Side-chain changes in a nanobody against integration host factor subunit alpha

The target is bacterial integration host factor subunit alpha: MKPSGRLWRQELARPPQREESDMGALTKAELAEHLHAELGLSKREAKSMVESFFEEIRGCLRENEQVKLSGFGNFDLRDKRERPGRNPKTGEEIPISARRVVTFRPGQKLKSQVEAYTGDQS

The starting nanobody, numbered sequentially rather than by an antibody scheme: QVQLQESGGGLVQAGGSLRLSCAGSGRTLRFFVIAWFRQAPGKEREFVSSIFGAEGNAVYRDSVKGRFTIARDNAANAVYLQMNSLKPEDTAVYYCAAYHLLLLPLYWGQGTQVTVSS

Structure prediction before any mutation:
Amino acid sequence: MKPSGRLWRQELARPPQREESDMGALTKAELAEHLHAELGLSKREAKSMVESFFEEIRGCLRENEQVKLSGFGNFDLRDKRERPGRNPKTGEEIPISARRVVTFRPGQKLKSQVEAYTGDQS
Amino acid sequence: QVQLQESGGGLVQAGGSLRLSCAGSGRTLRFFVIAWFRQAPGKEREFVSSIFGAEGNAVYRDSVKGRFTIARDNAANAVYLQMNSLKPEDTAVYYCAAYHLLLLPLYWGQGTQVTVSS
Repeated sequence: MKPSGRLWRQELARPPQREESDMGALTKAELAEHLHAELGLSKREAKSMVESFFEEIRGCLRENEQVKLSGFGNFDLRDKRERPGRNPKTGEEIPISARRVVTFRPGQKLKSQVEAYTGDQS
Repeated sequence: QVQLQESGGGLVQAGGSLRLSCAGSGRTLRFFVIAWFRQAPGKEREFVSSIFGAEGNAVYRDSVKGRFTIARDNAANAVYLQMNSLKPEDTAVYYCAAYHLLLLPLYWGQGTQVTVSS
């Protein structure tokens, strides 16, 4: 059995033509193109669905709900407390305000795939 | 890793109604685009309807608009296709499919037969 046949997306193997600085980056437009190809939605409908997907994630996080995407990773919320700070230009004491931040924690499957990189060690 | 089970198919007279269900197990369908496809004998599989989100980001094939309604029930982890004013041309095996934008595999159910007699 040859699992290397994972080129099932041959119709997507040649990404749209674009400027050299954007070459290779996965964009929302390319996700929409994949939906269009797989489901037969119009490009407008596919774009709307991609926006809805990310809005669902944003909505969960806005409501302080963790987002767990099994096989991919988790978006978590972390509260940082107010702490002392100083304006580096003036030396004036200015507190660093409390805030909520979003973090992404890759799942084990994703980490294993990235860690297969055989980089150049020096 | 998500399994889909369709149900609700059957034989119905023209003008009648059926409600198909696509029940998910193993994983919530919340973050999936759920779509219904159908395939009549001797024809290619064709798109019927899709949904994502609670507020009805729903898409319909033109020939079913106004007759079919797709809806999501997150508590039941299911998607429904309400089919009203059925026509003999709607006769097909109906398939549920789940598509996750970040994971990219497309998952299919086994299909449920819908037969509309004239």

All structures here, and all effects on binding, are computed from a model of the interface rather than measured.

The first candidate, V59W + L103Q, has a much lower predicted affinity than the starting design, which remains the parent. In the parent, CDR2 Val59 rests against target Leu41 and Glu45, and CDR3 Leu103 covers target Gly71 and Phe72. The candidate cannot be placed reliably. Tryptophan may crowd the first site, or polar glutamine may suit the second poorly.

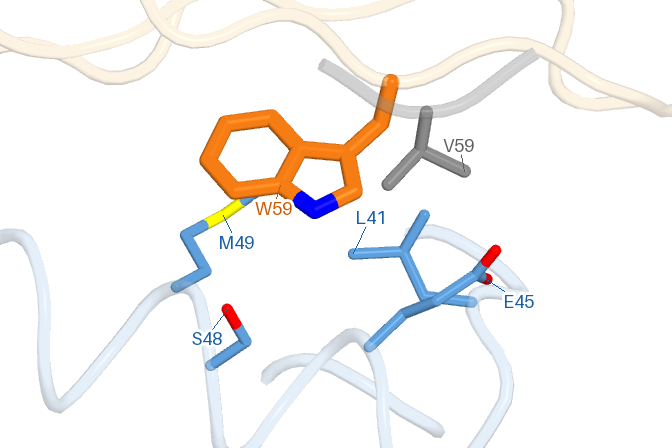
V59W beside target Leu41, Glu45 and Met49, with the old side chain gray, the new one orange and the target blue. These views use one predicted model apiece and draw its polar contacts as dashes; some don't hold up in repeat predictions, and the text doesn't count them.

L102S + L106S underperforms badly in silico. In CDR3, Leu102 lies against target Phe53 and Phe72, whereas Leu106 only grazes target Glu38 and Leu39. No dependable complex emerges with the serines, plausibly because they remove hydrophobic surface, especially opposite the two rings.

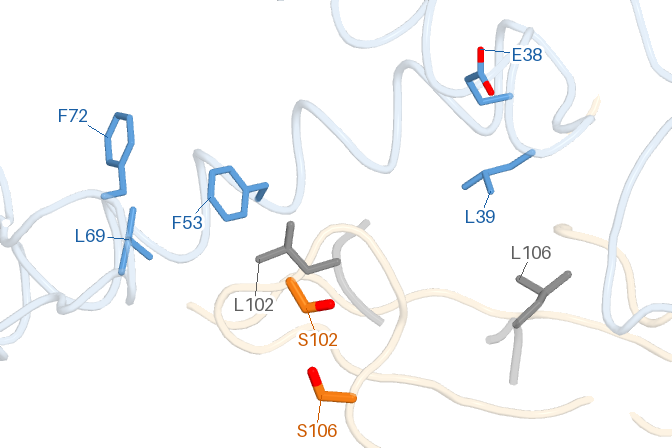
L102S + L106S with target Glu38, Leu39, Phe53 and Phe72.

For L101V + L106M, the predicted effect is strongly negative. CDR3 Leu101 sits among target Leu35, Val50 and Phe53, and Leu106 is peripheral. Both replacements are hydrophobic, yet the binding mode becomes uncertain, suggesting that shape matters too. Valine may be too short for this pocket.

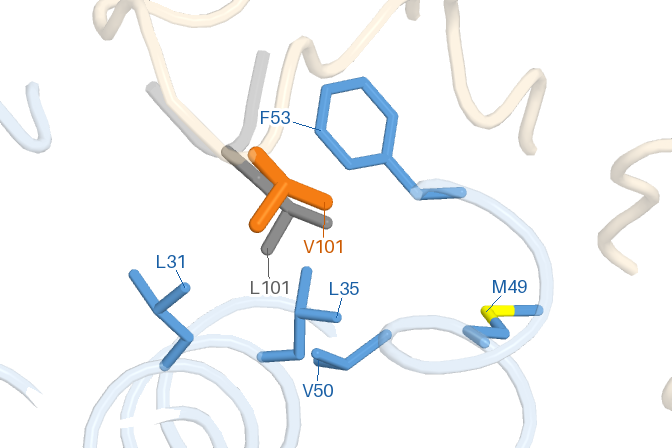
L101V among target Leu31, Leu35, Val50 and Phe53.

With A54S + L101I, predicted affinity is higher, and this candidate becomes the parent. CDR2 Ala54 has no consistent partner, but Ser54 hydrogen-bonds to target Glu56 through both backbone and side chain. Ile101 keeps target Val50 and Phe53 while exchanging Leu35 for Leu31. The added polar anchor, the altered pocket fit or both could account for the gain.

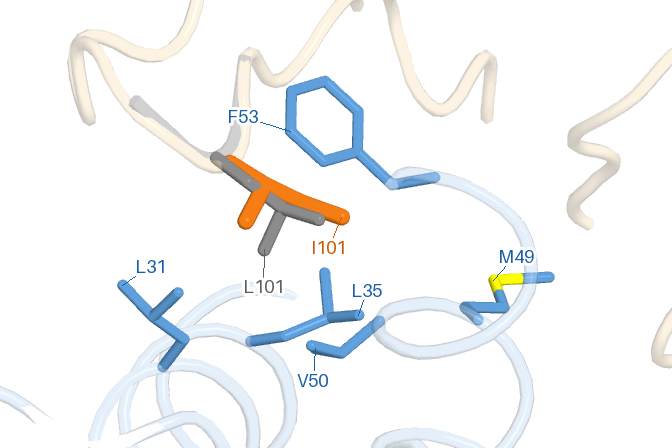
L101I among target Leu31, Leu35, Val50 and Phe53.

G53L + V59P + I101M falls far below the new parent in silico. CDR2 Gly53 only brushes target Glu56, while Val59 and Ile101 occupy the sites described above. The model finds no convincing arrangement. Replacing glycine and introducing proline could distort CDR2, and flexible methionine may fill the pocket less snugly.

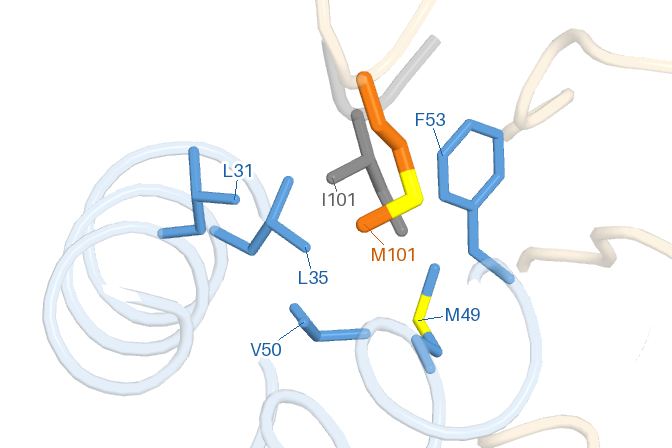
I101M with target Leu31, Val50 and Phe53.

Predicted affinity is much lower for N57S + Y99W. CDR2 Asn57 hydrogen-bonds to target Ser48 and Ser52 and touches Met49, and CDR3 Tyr99 lies against target Leu35 and Glu38. The candidate has no trustworthy placement. Serine may not span both polar partners, and the larger indole may not fit along the helix.

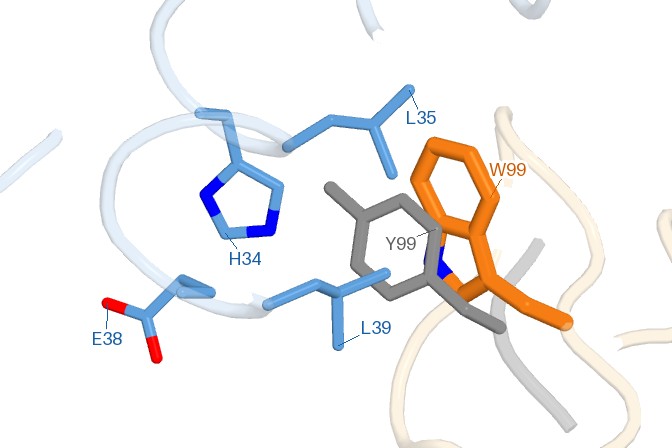
Y99W beside target His34, Leu35, Glu38 and Leu39.

F52V + L106V also has a large negative predicted effect. CDR2 Phe52 spans target Ser52, Phe53 and Glu56, whereas Val52 meets Met49 and Phe53. Val106 gives up leucine's marginal contacts. Binder Ser50 and Asn57 gain packing, but binder Phe31 loses target Phe53 and binder Val33 loses target Leu39. The smaller side chains may loosen the surrounding fit.

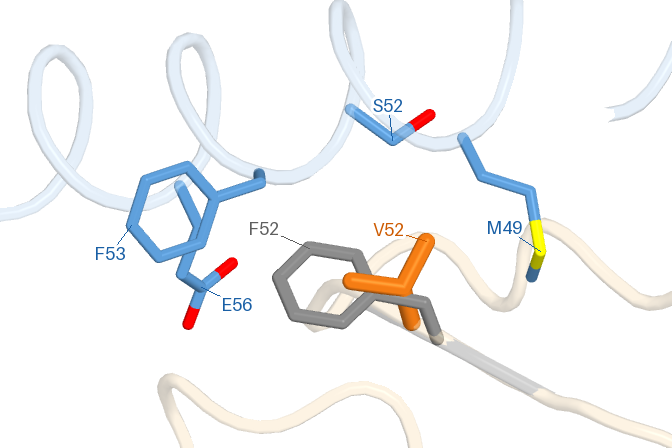
F52V with target Met49, Ser52, Phe53 and Glu56.

S54F + I101L underperforms the parent by a wide margin in silico and yields no credible complex. Phenylalanine lacks the hydroxyl that Ser54 offers target Glu56. Because Leu101 is the original pocket residue, this candidate differs from the starting design only at position 54, which implicates the bulky ring beside the target's carboxylate.

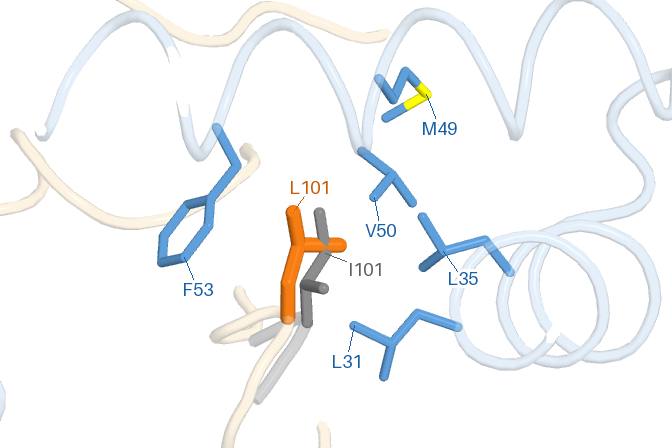
I101L among target Leu31, Leu35, Val50 and Phe53.

The predicted effect of Y99W + I101D is strongly negative. Trp99 meets target Leu39 and Met49 instead of Leu35 and Glu38, and Asp101 holds none of isoleucine's contacts. The nanobody shifts, gaining packing through its Val33 and Phe47, but its Arg27 leaves target Ser70 and its Arg30 loses a salt bridge to target Glu56. The cost of burying a charge in a hydrophobic pocket is a likely contributor.

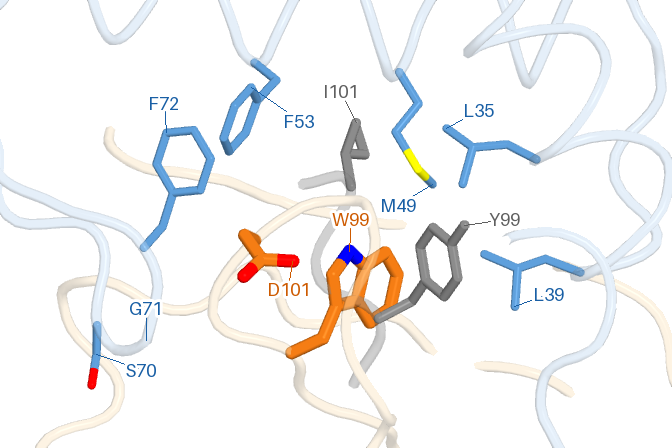
Y99W + I101D with target Leu35, Leu39, Met49 and Phe53.

F31V + S50W + F52V gives a much lower predicted affinity. CDR1 Phe31 reaches across target Phe53, Glu56, Ile57, Val67 and Leu69, and binder Phe52 adjoins the same helix. CDR2 Ser50 sits just within reach of target Leu41 and Met49. The pose is unresolved, perhaps because two rings are removed while a larger one enters limited space.

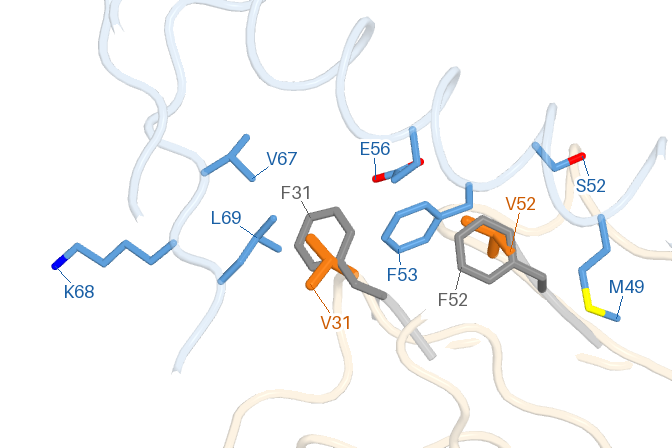
F31V + F52V with target Met49, Phe53, Glu56, Val67 and Leu69.

In silico, R27M + V33R fares far worse than the parent. In CDR1, Arg27 contacts target Ser70, and Val33 nestles against target Leu35, Leu39 and Met49. No reliable pose remains. Methionine removes a polar group near the serine, while arginine brings length and charge to a compact hydrophobic site.

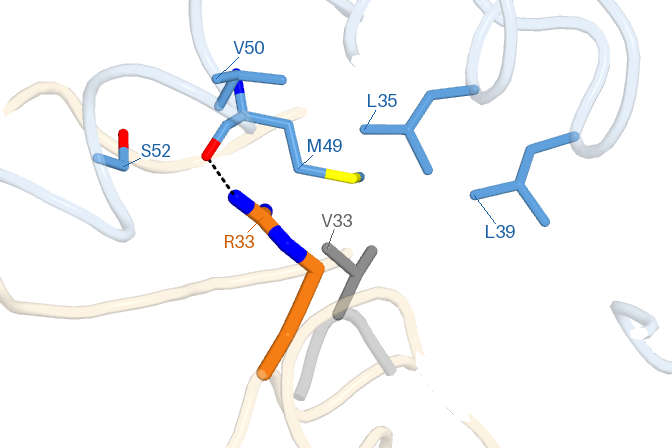
V33R beside target Leu35, Leu39 and Met49.

F31R + I101V sharply lowers predicted affinity. Both positions face largely nonpolar target surfaces, around Ile57, Val67 and Leu69 for the first and Leu31, Val50 and Phe53 for the second. The docking is again uncertain. Nearby target glutamates apparently do not rescue arginine, although valine, present in an earlier poor candidate, may share the blame.

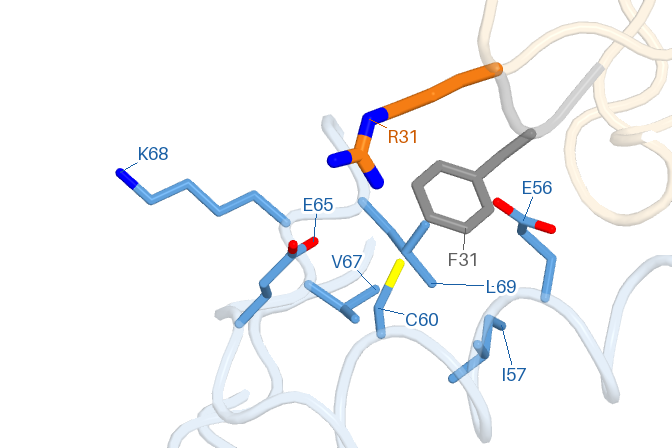
F31R with target Glu56, Ile57, Glu65, Val67 and Leu69.

Y99S + L103S has a large negative predicted effect. Ser99 keeps only a trace of tyrosine's contact with target Leu35 and none with Glu38, and Ser103 loses leucine's hold on target Phe72. Binder Ile101 picks up target Leu35, but this seems insufficient to replace two large side chains.

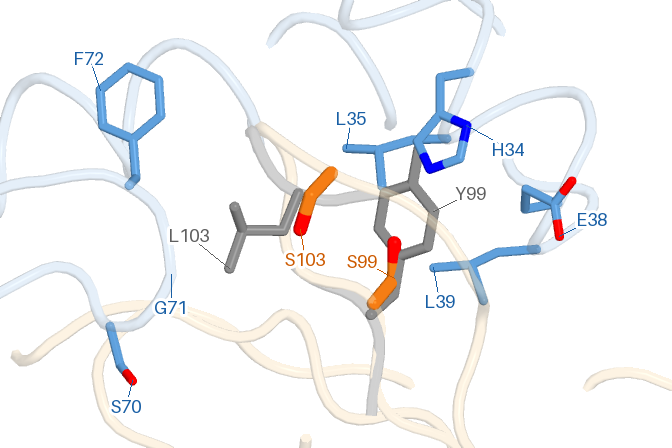
Y99S + L103S with target Leu35, Glu38, Gly71 and Phe72.

S50T + L102V underperforms in silico, though less severely. Thr50 makes fuller contact with target Leu41 and Met49 than serine does, and Val102 retains target Phe53 and Phe72. The contacts do not explain the decline.

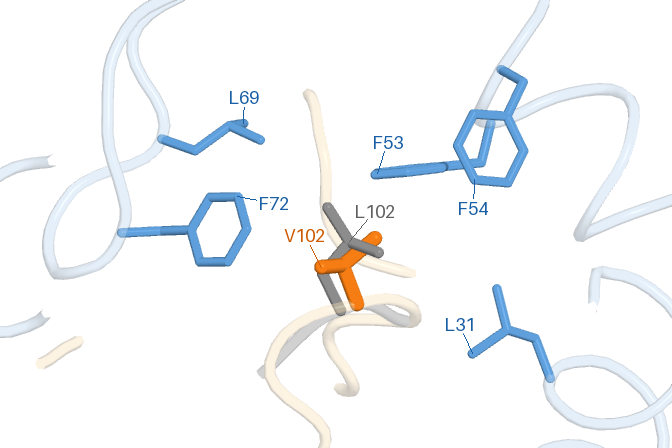
L102V beside target Phe53 and Phe72.

Predicted affinity drops steeply with A35G + Y99G. Binder Ala35 lightly touches target Leu39, next to where Tyr99 covers target Leu35 and Glu38. No pose can be assigned with confidence. Two glycines probably leave this helix face uncovered and make the nanobody backbone more flexible.

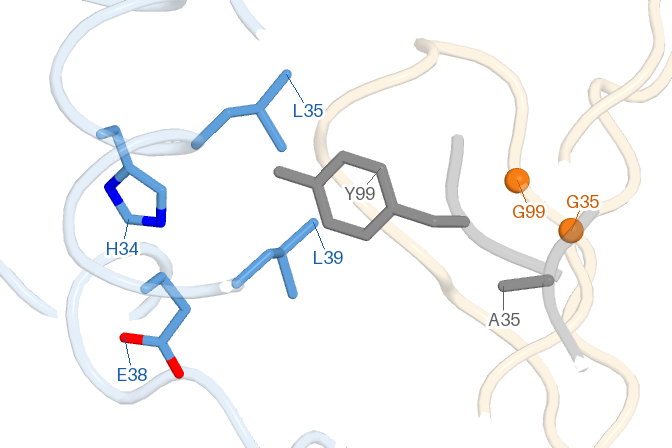
A35G + Y99G with target Leu35, Glu38 and Leu39.

A58S + L104R outperforms the parent in silico and replaces it. CDR2 Ser58 comes just within range of target Met49, where alanine has no steady contact. CDR3 Arg104 preserves leucine's contact with target His34 and adds a hydrogen bond. Arginine's long chain and polar tip may suit histidine, although the two changes are not separated.

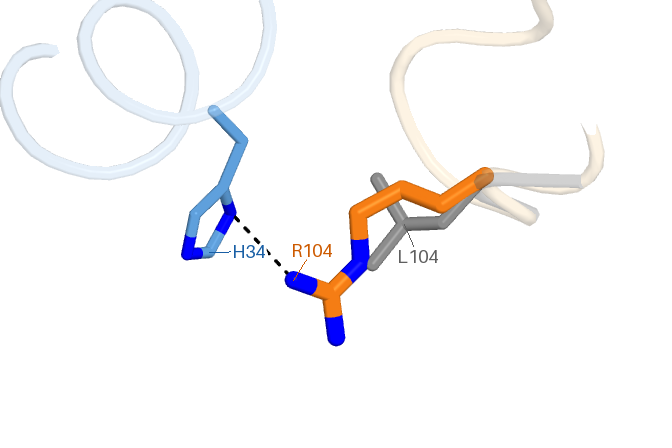
L104R beside target His34.

For R30N + R104L, predicted affinity is lower. CDR1 Arg30 forms salt bridges with target Glu56 and Glu65, whereas the shorter, neutral Asn30 has no stable partner. Leu104 loses both the hydrogen bond and the packing with target His34. Either loss could contribute, and the parent keeps both arginines.

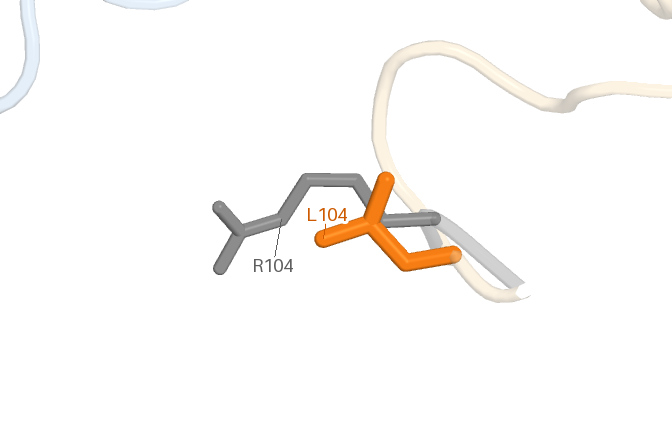
R104L, with the old binder laid onto the new pose and no target residue close enough to draw.

The predicted effect of F52I + H100F + P105E is positive, and all three changes are kept. Ile52 contacts target Met49 and Phe53, giving up Ser52 and Glu56. CDR3 Phe100 retains histidine's contact with target Phe53 and extends to Leu69, while Glu105, like proline, has no steady partner. Nearby packing rearranges, and binder Arg104 loses its hydrogen bond. Fuller hydrophobic coverage by Phe100 is a plausible cause. Ile52 has the same partners as valine in the poor F52V + L106V candidate, so those contacts alone cannot explain the gain.

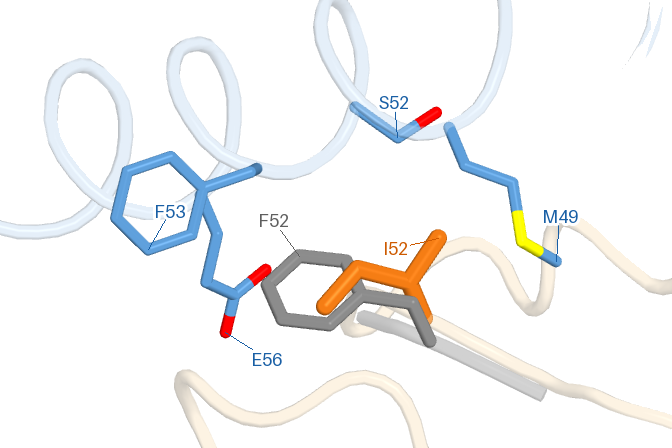
F52I with target Met49, Ser52, Phe53 and Glu56.

The best design overall carries F52I + A54S + A58S + H100F + L101I + L104R + P105E. It has a confidently modelled interface and far outperforms the starting design in silico.

Its sequence is: QVQLQESGGGLVQAGGSLRLSCAGSGRTLRFFVIAWFRQAPGKEREFVSSIIGSEGNSVYRDSVKGRFTIARDNAANAVYLQMNSLKPEDTAVYYCAAYFILLRELYWGQGTQVTVSS

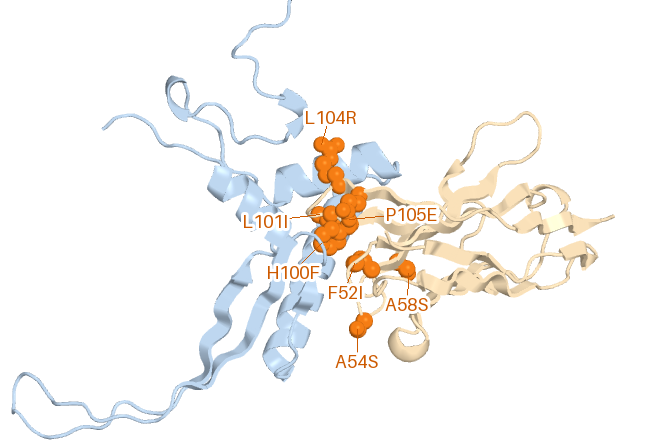
The final complex, with the target pale blue, the nanobody pale orange and side chains that differ from the start as orange spheres.

Against this target, the predictions favor a closely fitted hydrophobic core around its Phe53. Binder Ile101 fills the pocket beside target Leu31 and Val50, binder Ile52 meets target Met49, binder Phe31 and Phe100 reach target Leu69, and binder Leu102 and Leu103 cover target Phe72. Binder Val33 and Tyr99, with framework Phe37 and Phe47, cover the stretch from target Leu35 to Leu41, and binder Val59 continues toward target Glu45.

Around this core, the favored designs supply matched polar groups: binder Arg30 for target Glu56 and Glu65, binder Ser54 for target Glu56, binder Asn57 for target Ser48 and Ser52, and binder Arg27 and Arg104 beside target Ser70 and His34, respectively. The predictions disfavor charge at binder positions 31, 33 and 101, shortened or polar replacements for the CDR3 leucines at 102 and 103, tiny residues or tryptophan at 99, and large rings at 50, 54 and 59. Because changes come in groups, most of these preferences are inferences about individual positions.